Engineer: The target is a PIN domain-containing protein from Candidatus Roizmanbacteria.

Target sequence: MKKILIDTDILINYSHGYNKELVGLLERQENNKIQLYINPIITAEFLNDKKLKNKNQSINIEEFLSLFSTANVNKETGIIAGKLLRENQIPFLADAFIAATGLQFGLELYTNNRKHFKNIKELRLFTP

Starting minibinder sequence: MKPIGESFLLAFMTFLRYPRVRRADREYLERVIEEVRENFAGDEEVLELLERIERFDEENADKELSDDEYEDAAELYRAYKEAVRRVRARQ

The predicted pose of the binder on its target:
């Protein structure tokens, strides 16, 4: 079973109508063919999107996020992220934690920012 | 019974304030609606609410929803979910 970490930009693009692939992934997950993940960094970044700040949407947005399994951030995640930053493999803390989550839990990362992650050799990038 | 297409309906109804940017999903919505009709054949409440969702989408396909219109859509979806839950509780 393929396990896919969904980066924040995919969720934002879907919410704005620009991503056409996520609906097919949701269907495959509903049929137990794949498993979709987010982590707490992705959740926080998505909820901070200014177009999603409508109060009436917050309950639905949290229910929407519950469609994804949460890969939790822990001490090991922090160690991996810190190594990526120290070795200049990725310049931003949030991206480092997203990459670290993919590495720690063996998840393929689905992102539109592939150039941010392409130099991390052990991290697999998902292509829909 | 497995809830076919419920992940899609949740995603669709959550982000439909800007329905013109969500128009690419219309073909998928039509397929999901057909599947729900088949799975809930004979349940008037579920089918009536599904029809209201379909009409809401058709009537608003090309416009950005006002806050009131979005709240109406959210209430409709909550009623739909509740009806489906009641049918499942009887099985």
């Amino acid at each position: 079973m393929k396990k896919i970490l969904i980066d924040t930009d995919i969720l934002i693009n879907y919410s704005h109508g620009y991503n056409k692939e996520l609906v097919g992934l949701l269907e495959r997950q509903e049929n137990n063919k794949i498993q979709l993940y987010i982590n707490p960094i992705i959740t926080a970044e998505f909820l901070n999107d200014k177009k999603l700040k409508n109060k009436n949407q917050s309950i639905n947005i949290e229910e929407f996020l519950s469609l994804f399994s949460t890969a939790n951030v822990n001490k090991e995640t922090g160690i991996i992220a810190g190594k990526l930053l120290r070795e200049n493999q990725i310049p931003f803390l949030a991206d480092a934690f997203i990459a670290a989550t993919g590495l720690q839990f063996g998840l393929e990362l689905y992102t539109n920012n592939r150039k941010h992650f392409k130099n991390i050799k052990e991290l697999r990038l998902f292509t829909p | 019974m497995k809830p076919i297409g419920e992940s899609f309906l949740l995603a669709f109804m959550t982000f439909l304030r800007y329905p013109r940017v969500r128009r690419a999903d219309r073909e998928y919505l039509e397929r999901v609606i057909e599947e729900v009709r088949e799975n809930f054949a004979g349940d008037e409440e579920v089918l009536e609410l599904l029809e209201r969702i379909e009409r809401f989408d058709e009537e608003n396909a090309d416009k950005e929803l006002s806050d009131d219109e979005y709240e109406d859509a959210a209430e409709l979806y909550r009623a739909y979910k509740e009806a489906v839950r009641r049918v499942r509780a009887r099985q």

Analyst: All structures and binding effects here are model predictions, and none is an experimental finding.

Engineer: Is changing the binder's E to D at position 71 likely to hurt the interaction?

Analyst: No, it is predicted to help. In helix 4, E71 only grazes the target's N56, whereas D71 hydrogen bonds to both N54 and N56. The shorter side chain seems to place its carboxylate better for these amides. The binder's Y70 also gains a hydrogen bond to target N60. The change is kept.

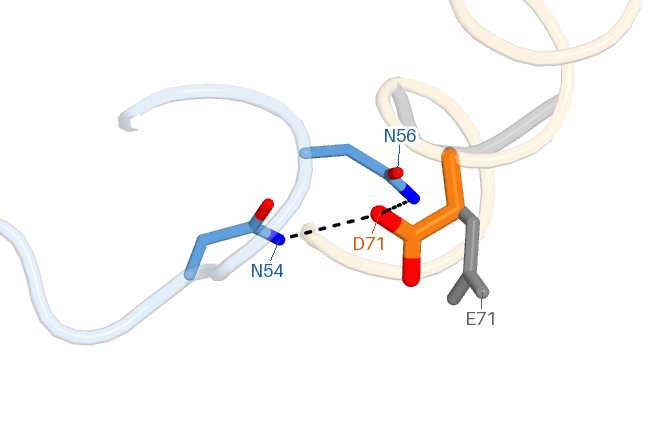
E to D at position 71 near target N54 and N56, with the old side chain gray, the new one orange and target residues blue. Dashes in these pictures mark polar contacts in a single prediction; the text counts only contacts that most of the models share.

Engineer: Is binding gained or reduced with D to Y at position 25?

Analyst: Gained, by prediction. D25, in helix 2, hydrogen bonds to the target's Y14. Y25 bonds to the backbone of Y14 and N19 and rests against Y14, G17 and V23. Tyrosine probably suits this spot because it offers both a broad ring for packing and a polar tip. This change carries forward too.

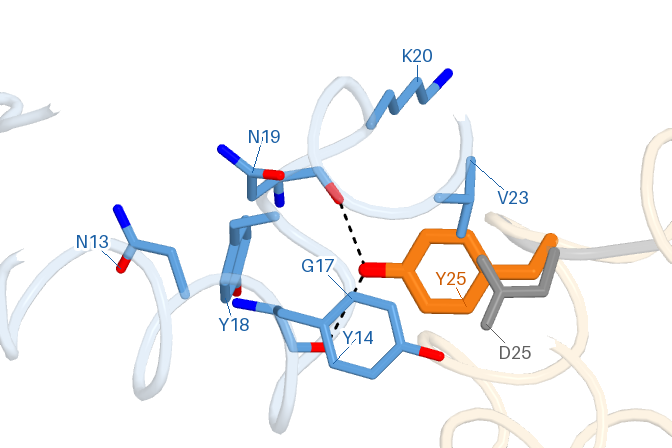
D to Y at position 25, with target Y14, G17, N19 and V23.

Engineer: With L to I at position 10, is binding stronger or weaker?

Analyst: Stronger, the model predicts. In helix 1, L10 touches the target's E63, F64 and L67, and I10 keeps E63 and L67 but lets go of F64. Meanwhile the binder's T14 and R78 gain hydrogen bonds to target N60, so the benefit may come from how the helices settle. I10 joins the best design so far.

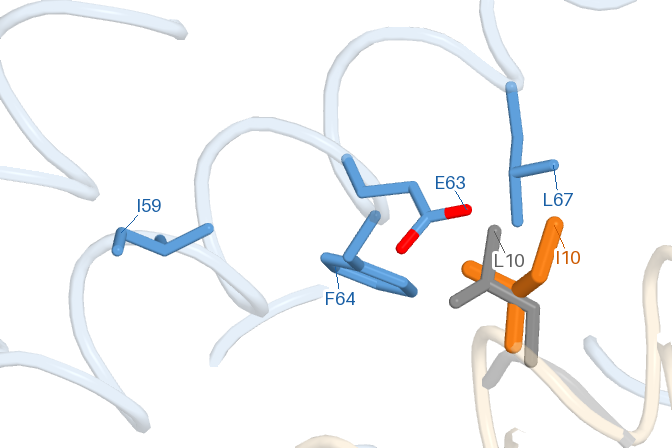
L to I at position 10, with target E63, F64 and L67.

Engineer: Would F to R at position 15 hurt the interaction?

Analyst: Yes, it is predicted to hurt badly. F15, in helix 1, nestles among the target's Y14, S15, F46, I61 and F64. With arginine, the model finds no reliable way to dock the binder. Burying a charge in this largely hydrophobic pocket is probably costly. F15 stays.

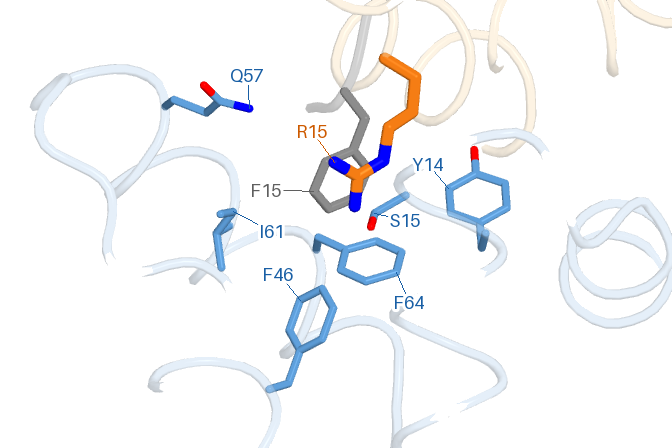
F to R at position 15, laid onto the earlier design's pose, with target Y14, S15, F46, I61 and F64.

Engineer: Does F to Y at position 8 gain binding or reduce it?

Analyst: It reduces predicted binding. F8, in helix 1, lies against the target's V23, and Y8 reaches E27 as well. However, the binder's T14 loses its hydrogen bonds to target Q57 and N60. Accommodating the hydroxyl may shift the helix, so the change is dropped.

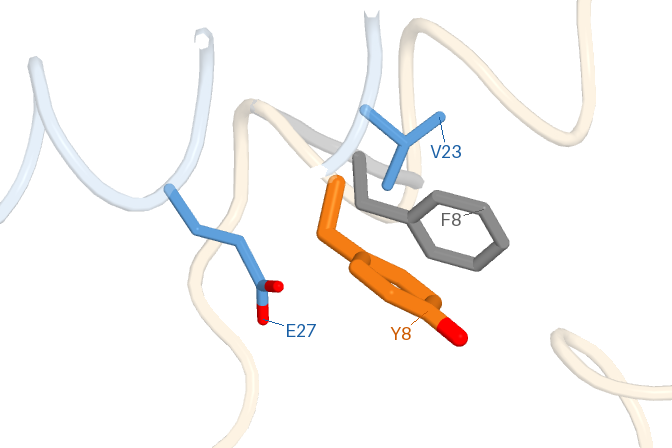
F to Y at position 8, with target V23 and E27.

Engineer: Take F to V at position 15 with R to E at position 17. Stronger or weaker?

Analyst: Weaker, in the model. V15 still touches the target's Y14 and S15 but no longer reaches F46, I61 or F64. In the binder's loop, E17 hydrogen bonds to target Q57 just as R17 does. An underfilled pocket is a plausible cause, though this pair cannot separate the two changes. Neither is kept.

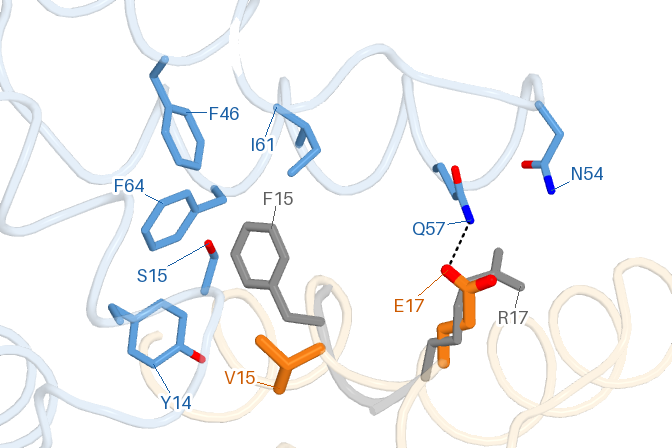
F to V at position 15 and R to E at position 17, with target Y14, S15, F46, Q57, I61 and F64.

Engineer: Is F to I at position 8 likely to harm binding?

Analyst: Yes, a large loss is expected. I8 touches the target's L26 and E27 in addition to the V23 that F8 covers, but the binder's F12 loses its backbone hydrogen bond to target Y14. The contacts hardly explain so large a drop. With tyrosine also faring worse, the site may prefer a flat, wholly nonpolar ring. F8 remains.

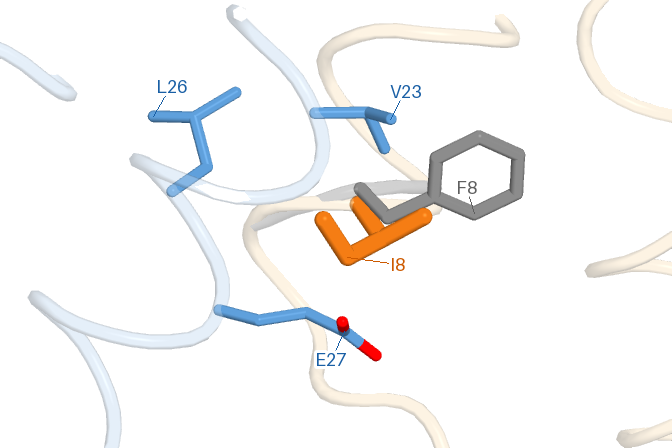
F to I at position 8, with target V23, L26 and E27.

Engineer: What about F to V at position 12 with R to E at position 20: gained or reduced?

Analyst: Greatly reduced, by prediction. F12, in helix 1, bonds through its backbone to the target's Y14. R20, in helix 2, lies along target H16, G17 and Y18 and hydrogen bonds to Y18. The variant has no dependable bound arrangement. Shrinking the ring could unsettle the binder, or reversing the charge could spoil the contacts at position 20. Both changes are discarded.

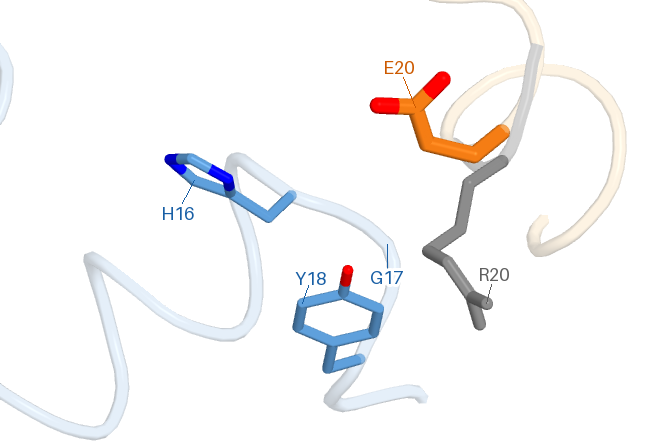
R to E at position 20, with target H16, G17 and Y18.

Engineer: Stronger or weaker with D to E at position 71?

Analyst: Weaker, as modelled. This restores the starting residue, which here touches and hydrogen bonds to the target's N56 just as D71 does. Elsewhere, the binder's R17 loses its bond to target Q57. The local contacts don't explain the result, but both directions of the swap favor aspartate, so it stays.

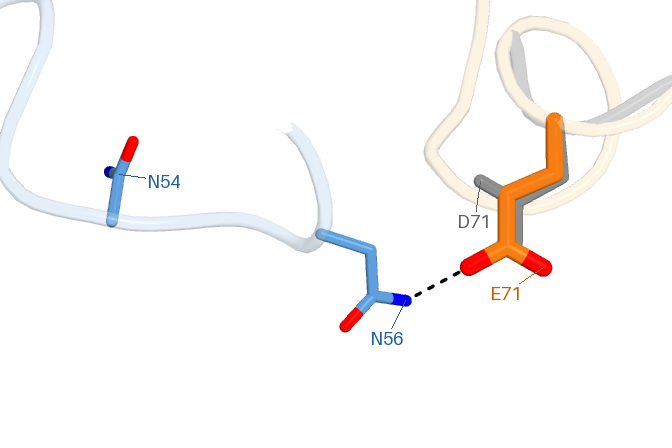
D to E at position 71, with target N54 and N56.

Engineer: Would I to R at position 10 together with R to H at position 31 hurt?

Analyst: Yes, the prediction is that they do. R10 keeps the contacts of I10 with the target's E63 and L67 and adds a hydrogen bond to S66. In helix 2, H31 gives up the salt bridge from R31 to target E27 and makes no lasting contact. The lost bridge or the new charge beside L67 could be responsible. The pair is set aside.

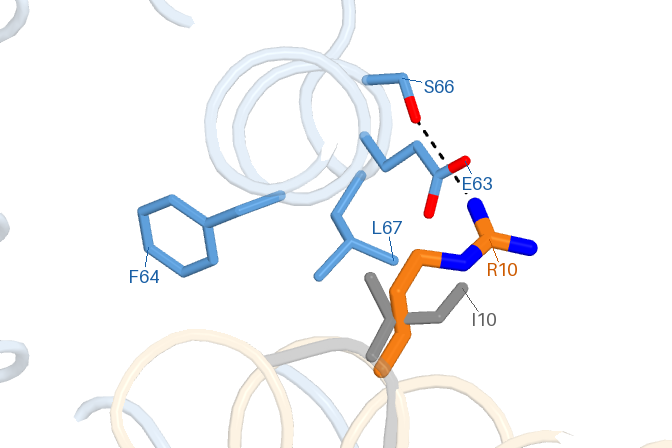
I to R at position 10, with target E63, S66 and L67.

Engineer: Is binding gained or reduced with I to P at position 4 and Y to D at position 18?

Analyst: Gained, the model predicts. Both sit in binder loops, where I4 only brushes the target's E30 and Y18 only brushes S15. Now P4 rests against target E27 and D18 hydrogen bonds to H16, while the binder's G5 gains a backbone bond to E27. Proline may steady its loop, and aspartate is a good partner for histidine, but neither can be credited alone. Both enter the best design so far.

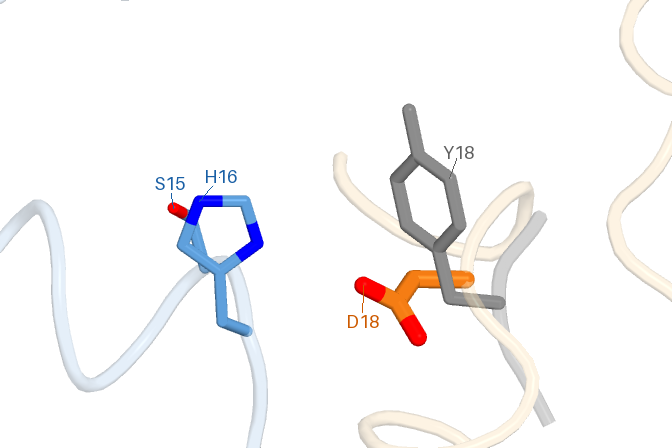
Y to D at position 18, with target S15 and H16.

Engineer: For Y to Q at position 25, is the word stronger or weaker?

Analyst: Weaker is the prediction. Q25 keeps only the contact with the target's V23, losing the packing against Y14 and G17 and the bonds to the backbone of Y14 and N19. Like the original aspartate, glutamine seems to lack the reach and flat surface that serve here. Y25 is retained.

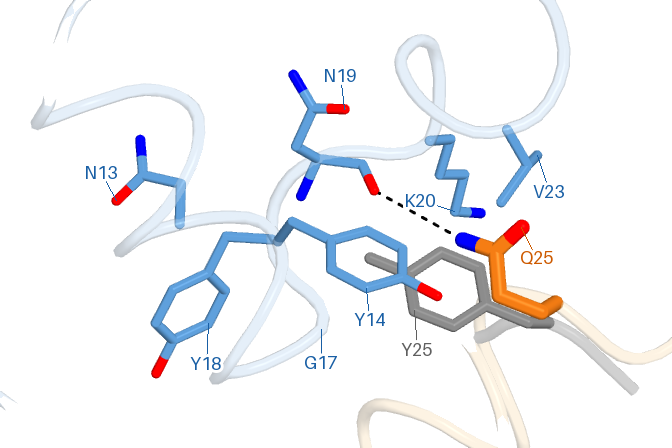
Y to Q at position 25, with target Y14, G17, N19 and V23.

Engineer: Is D to H at position 71 likely to hurt?

Analyst: Yes, it is expected to. D71 touches and hydrogen bonds to the target's N56, while H71 finds no consistent partner. The binder's K81 gains a salt bridge to target E63, apparently without making up the loss. A short carboxylate seems to fit best among the residues tried, and D71 stays.

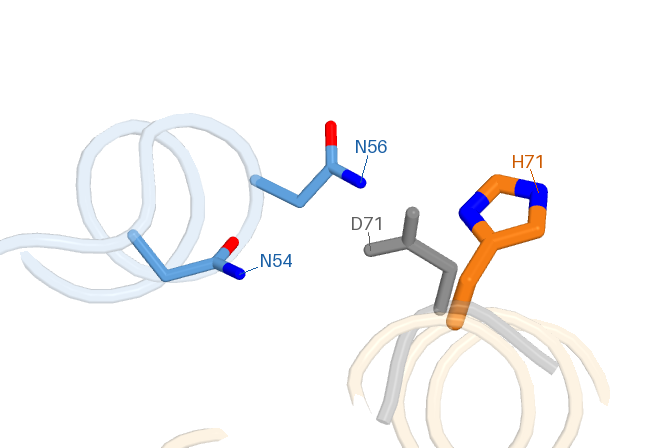
D to H at position 71, with target N54 and N56.

Engineer: Do S to A at position 7 and F to Y at position 15 gain binding or reduce it?

Analyst: They sharply reduce predicted binding, and the model cannot place the variant with confidence. S7, in helix 1, touches the target's L67 and bonds to E30 through its backbone, which alanine could in principle also do. That casts suspicion on the tyrosine hydroxyl in the hydrophobic pocket F15 fills, but neither change is isolated. Both are dropped.

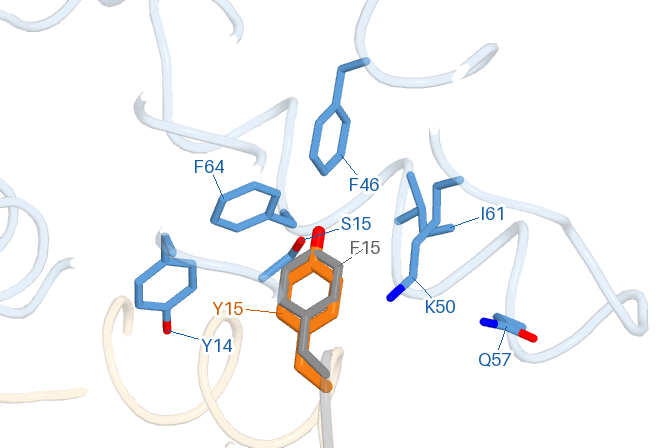
F to Y at position 15, with target Y14, S15, F46, I61 and F64.

Engineer: And F to V at position 15 alone: stronger or weaker?

Analyst: Weaker, by prediction. V15 again keeps the target's Y14 and S15 and loses F46, I61 and F64, so valine is unfavorable even without the change at position 17. It is nonpolar, which may be why it does less damage than arginine, but it appears too small for the pocket. F15 is kept.

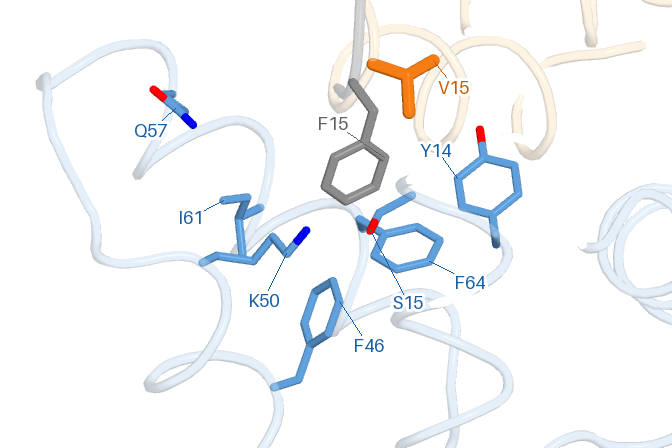
F to V at position 15, with target Y14, S15, F46, I61 and F64.

Engineer: Would G to P at position 5 harm the interaction?

Analyst: Yes, the predicted harm is large. In the binder's opening loop, G5 makes a backbone hydrogen bond to the target's E27. P5 touches E27 and E30 but loses that bond, and the binder's P4 comes away from E27. Proline has no backbone NH to donate and restricts the chain's shape, either of which could matter. G5 stays.

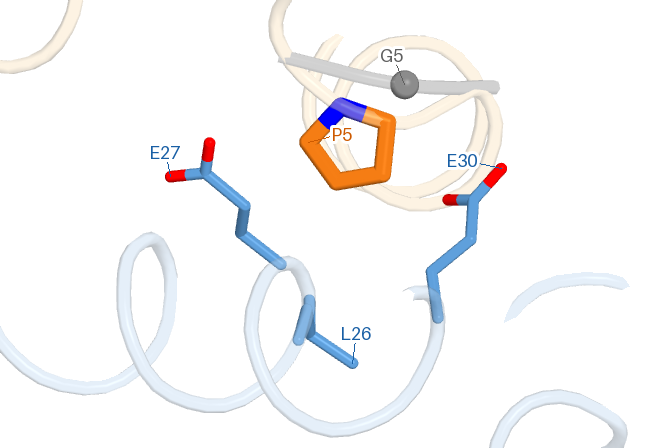
G to P at position 5, with target E27 and E30.

Engineer: Gained or reduced with A to L at position 24?

Analyst: Much reduced, in the model. A24, in helix 2, sits against the target's G17, and L24 reaches K20 too. Yet the binder's V21 loses target S15, and its P4 and G5 both lose E27. The added bulk probably nudges the binder out of position, so alanine remains.

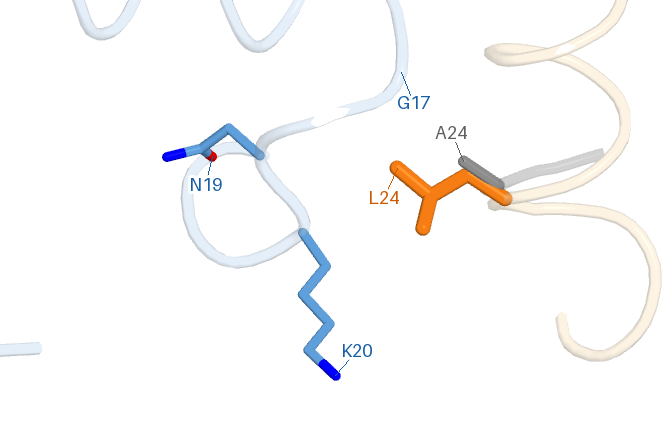
A to L at position 24, with target G17 and K20.

Engineer: With P to A at position 4 and E to R at position 6, is binding stronger or weaker?

Analyst: Weaker, the model predicts. A4 loses the contact P4 makes with the target's E27, and the binder's G5 loses its bond there. At the start of helix 1, R6 keeps the backbone bond E6 makes to target E30, but forms no salt bridge. A looser loop may be the cause, though the changes aren't separated. Neither is adopted.

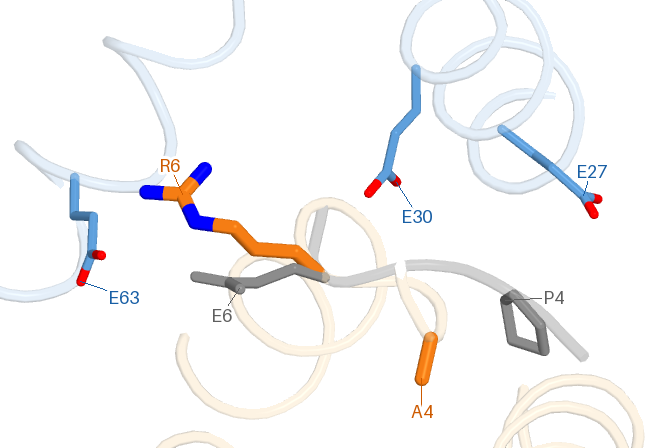
P to A at position 4 and E to R at position 6, with target E27, E30 and E63.

Engineer: Which design is best overall?

Analyst: The one combining I to P at position 4, L to I at position 10, Y to D at position 18, D to Y at position 25 and E to D at position 71. It is predicted to bind far better than the start, with a confidently modelled interface.

Final sequence: MKPPGESFLIAFMTFLRDPRVRRAYREYLERVIEEVRENFAGDEEVLELLERIERFDEENADKELSDDEYDDAAELYRAYKEAVRRVRARQ

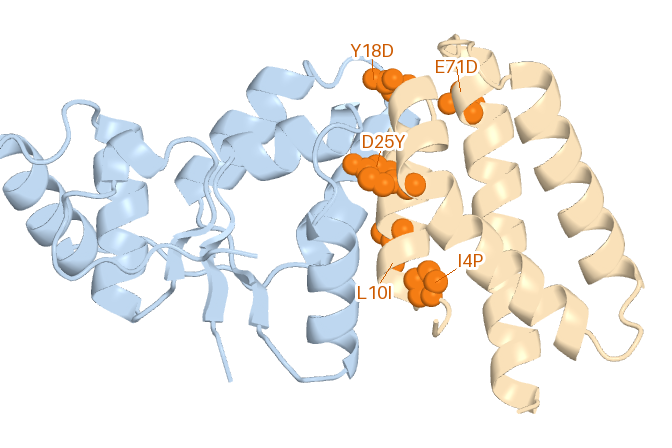
The final complex, with the target pale blue, the binder pale orange and side chains that differ from the start as orange spheres.

Engineer: What does this target want from a binder?

Analyst: The predictions favor a hydrophobic center on binder helix 1: phenylalanine at position 15 filling the pocket of target Y14, F46, I61 and F64, phenylalanine at 8 against V23, and isoleucine at 10 beside L67. On helix 2, they favor a small residue at 24 facing target G17 and a tyrosine at 25 that both packs and bonds to the target's backbone.

Around that center, they favor aspartate at 71 for target N56 and glycine at 5 for its backbone bond to E27. The binder's P4 and D18 are supported only as a pair, and the case for its R20 and R31 also rests on paired changes.

The predictions argue against a charged or small side chain at 15, tyrosine or isoleucine at 8, proline at 5 and bulk at 24. Touching more of the target is not enough, since several variants add a local contact, lose others elsewhere and are predicted to bind worse.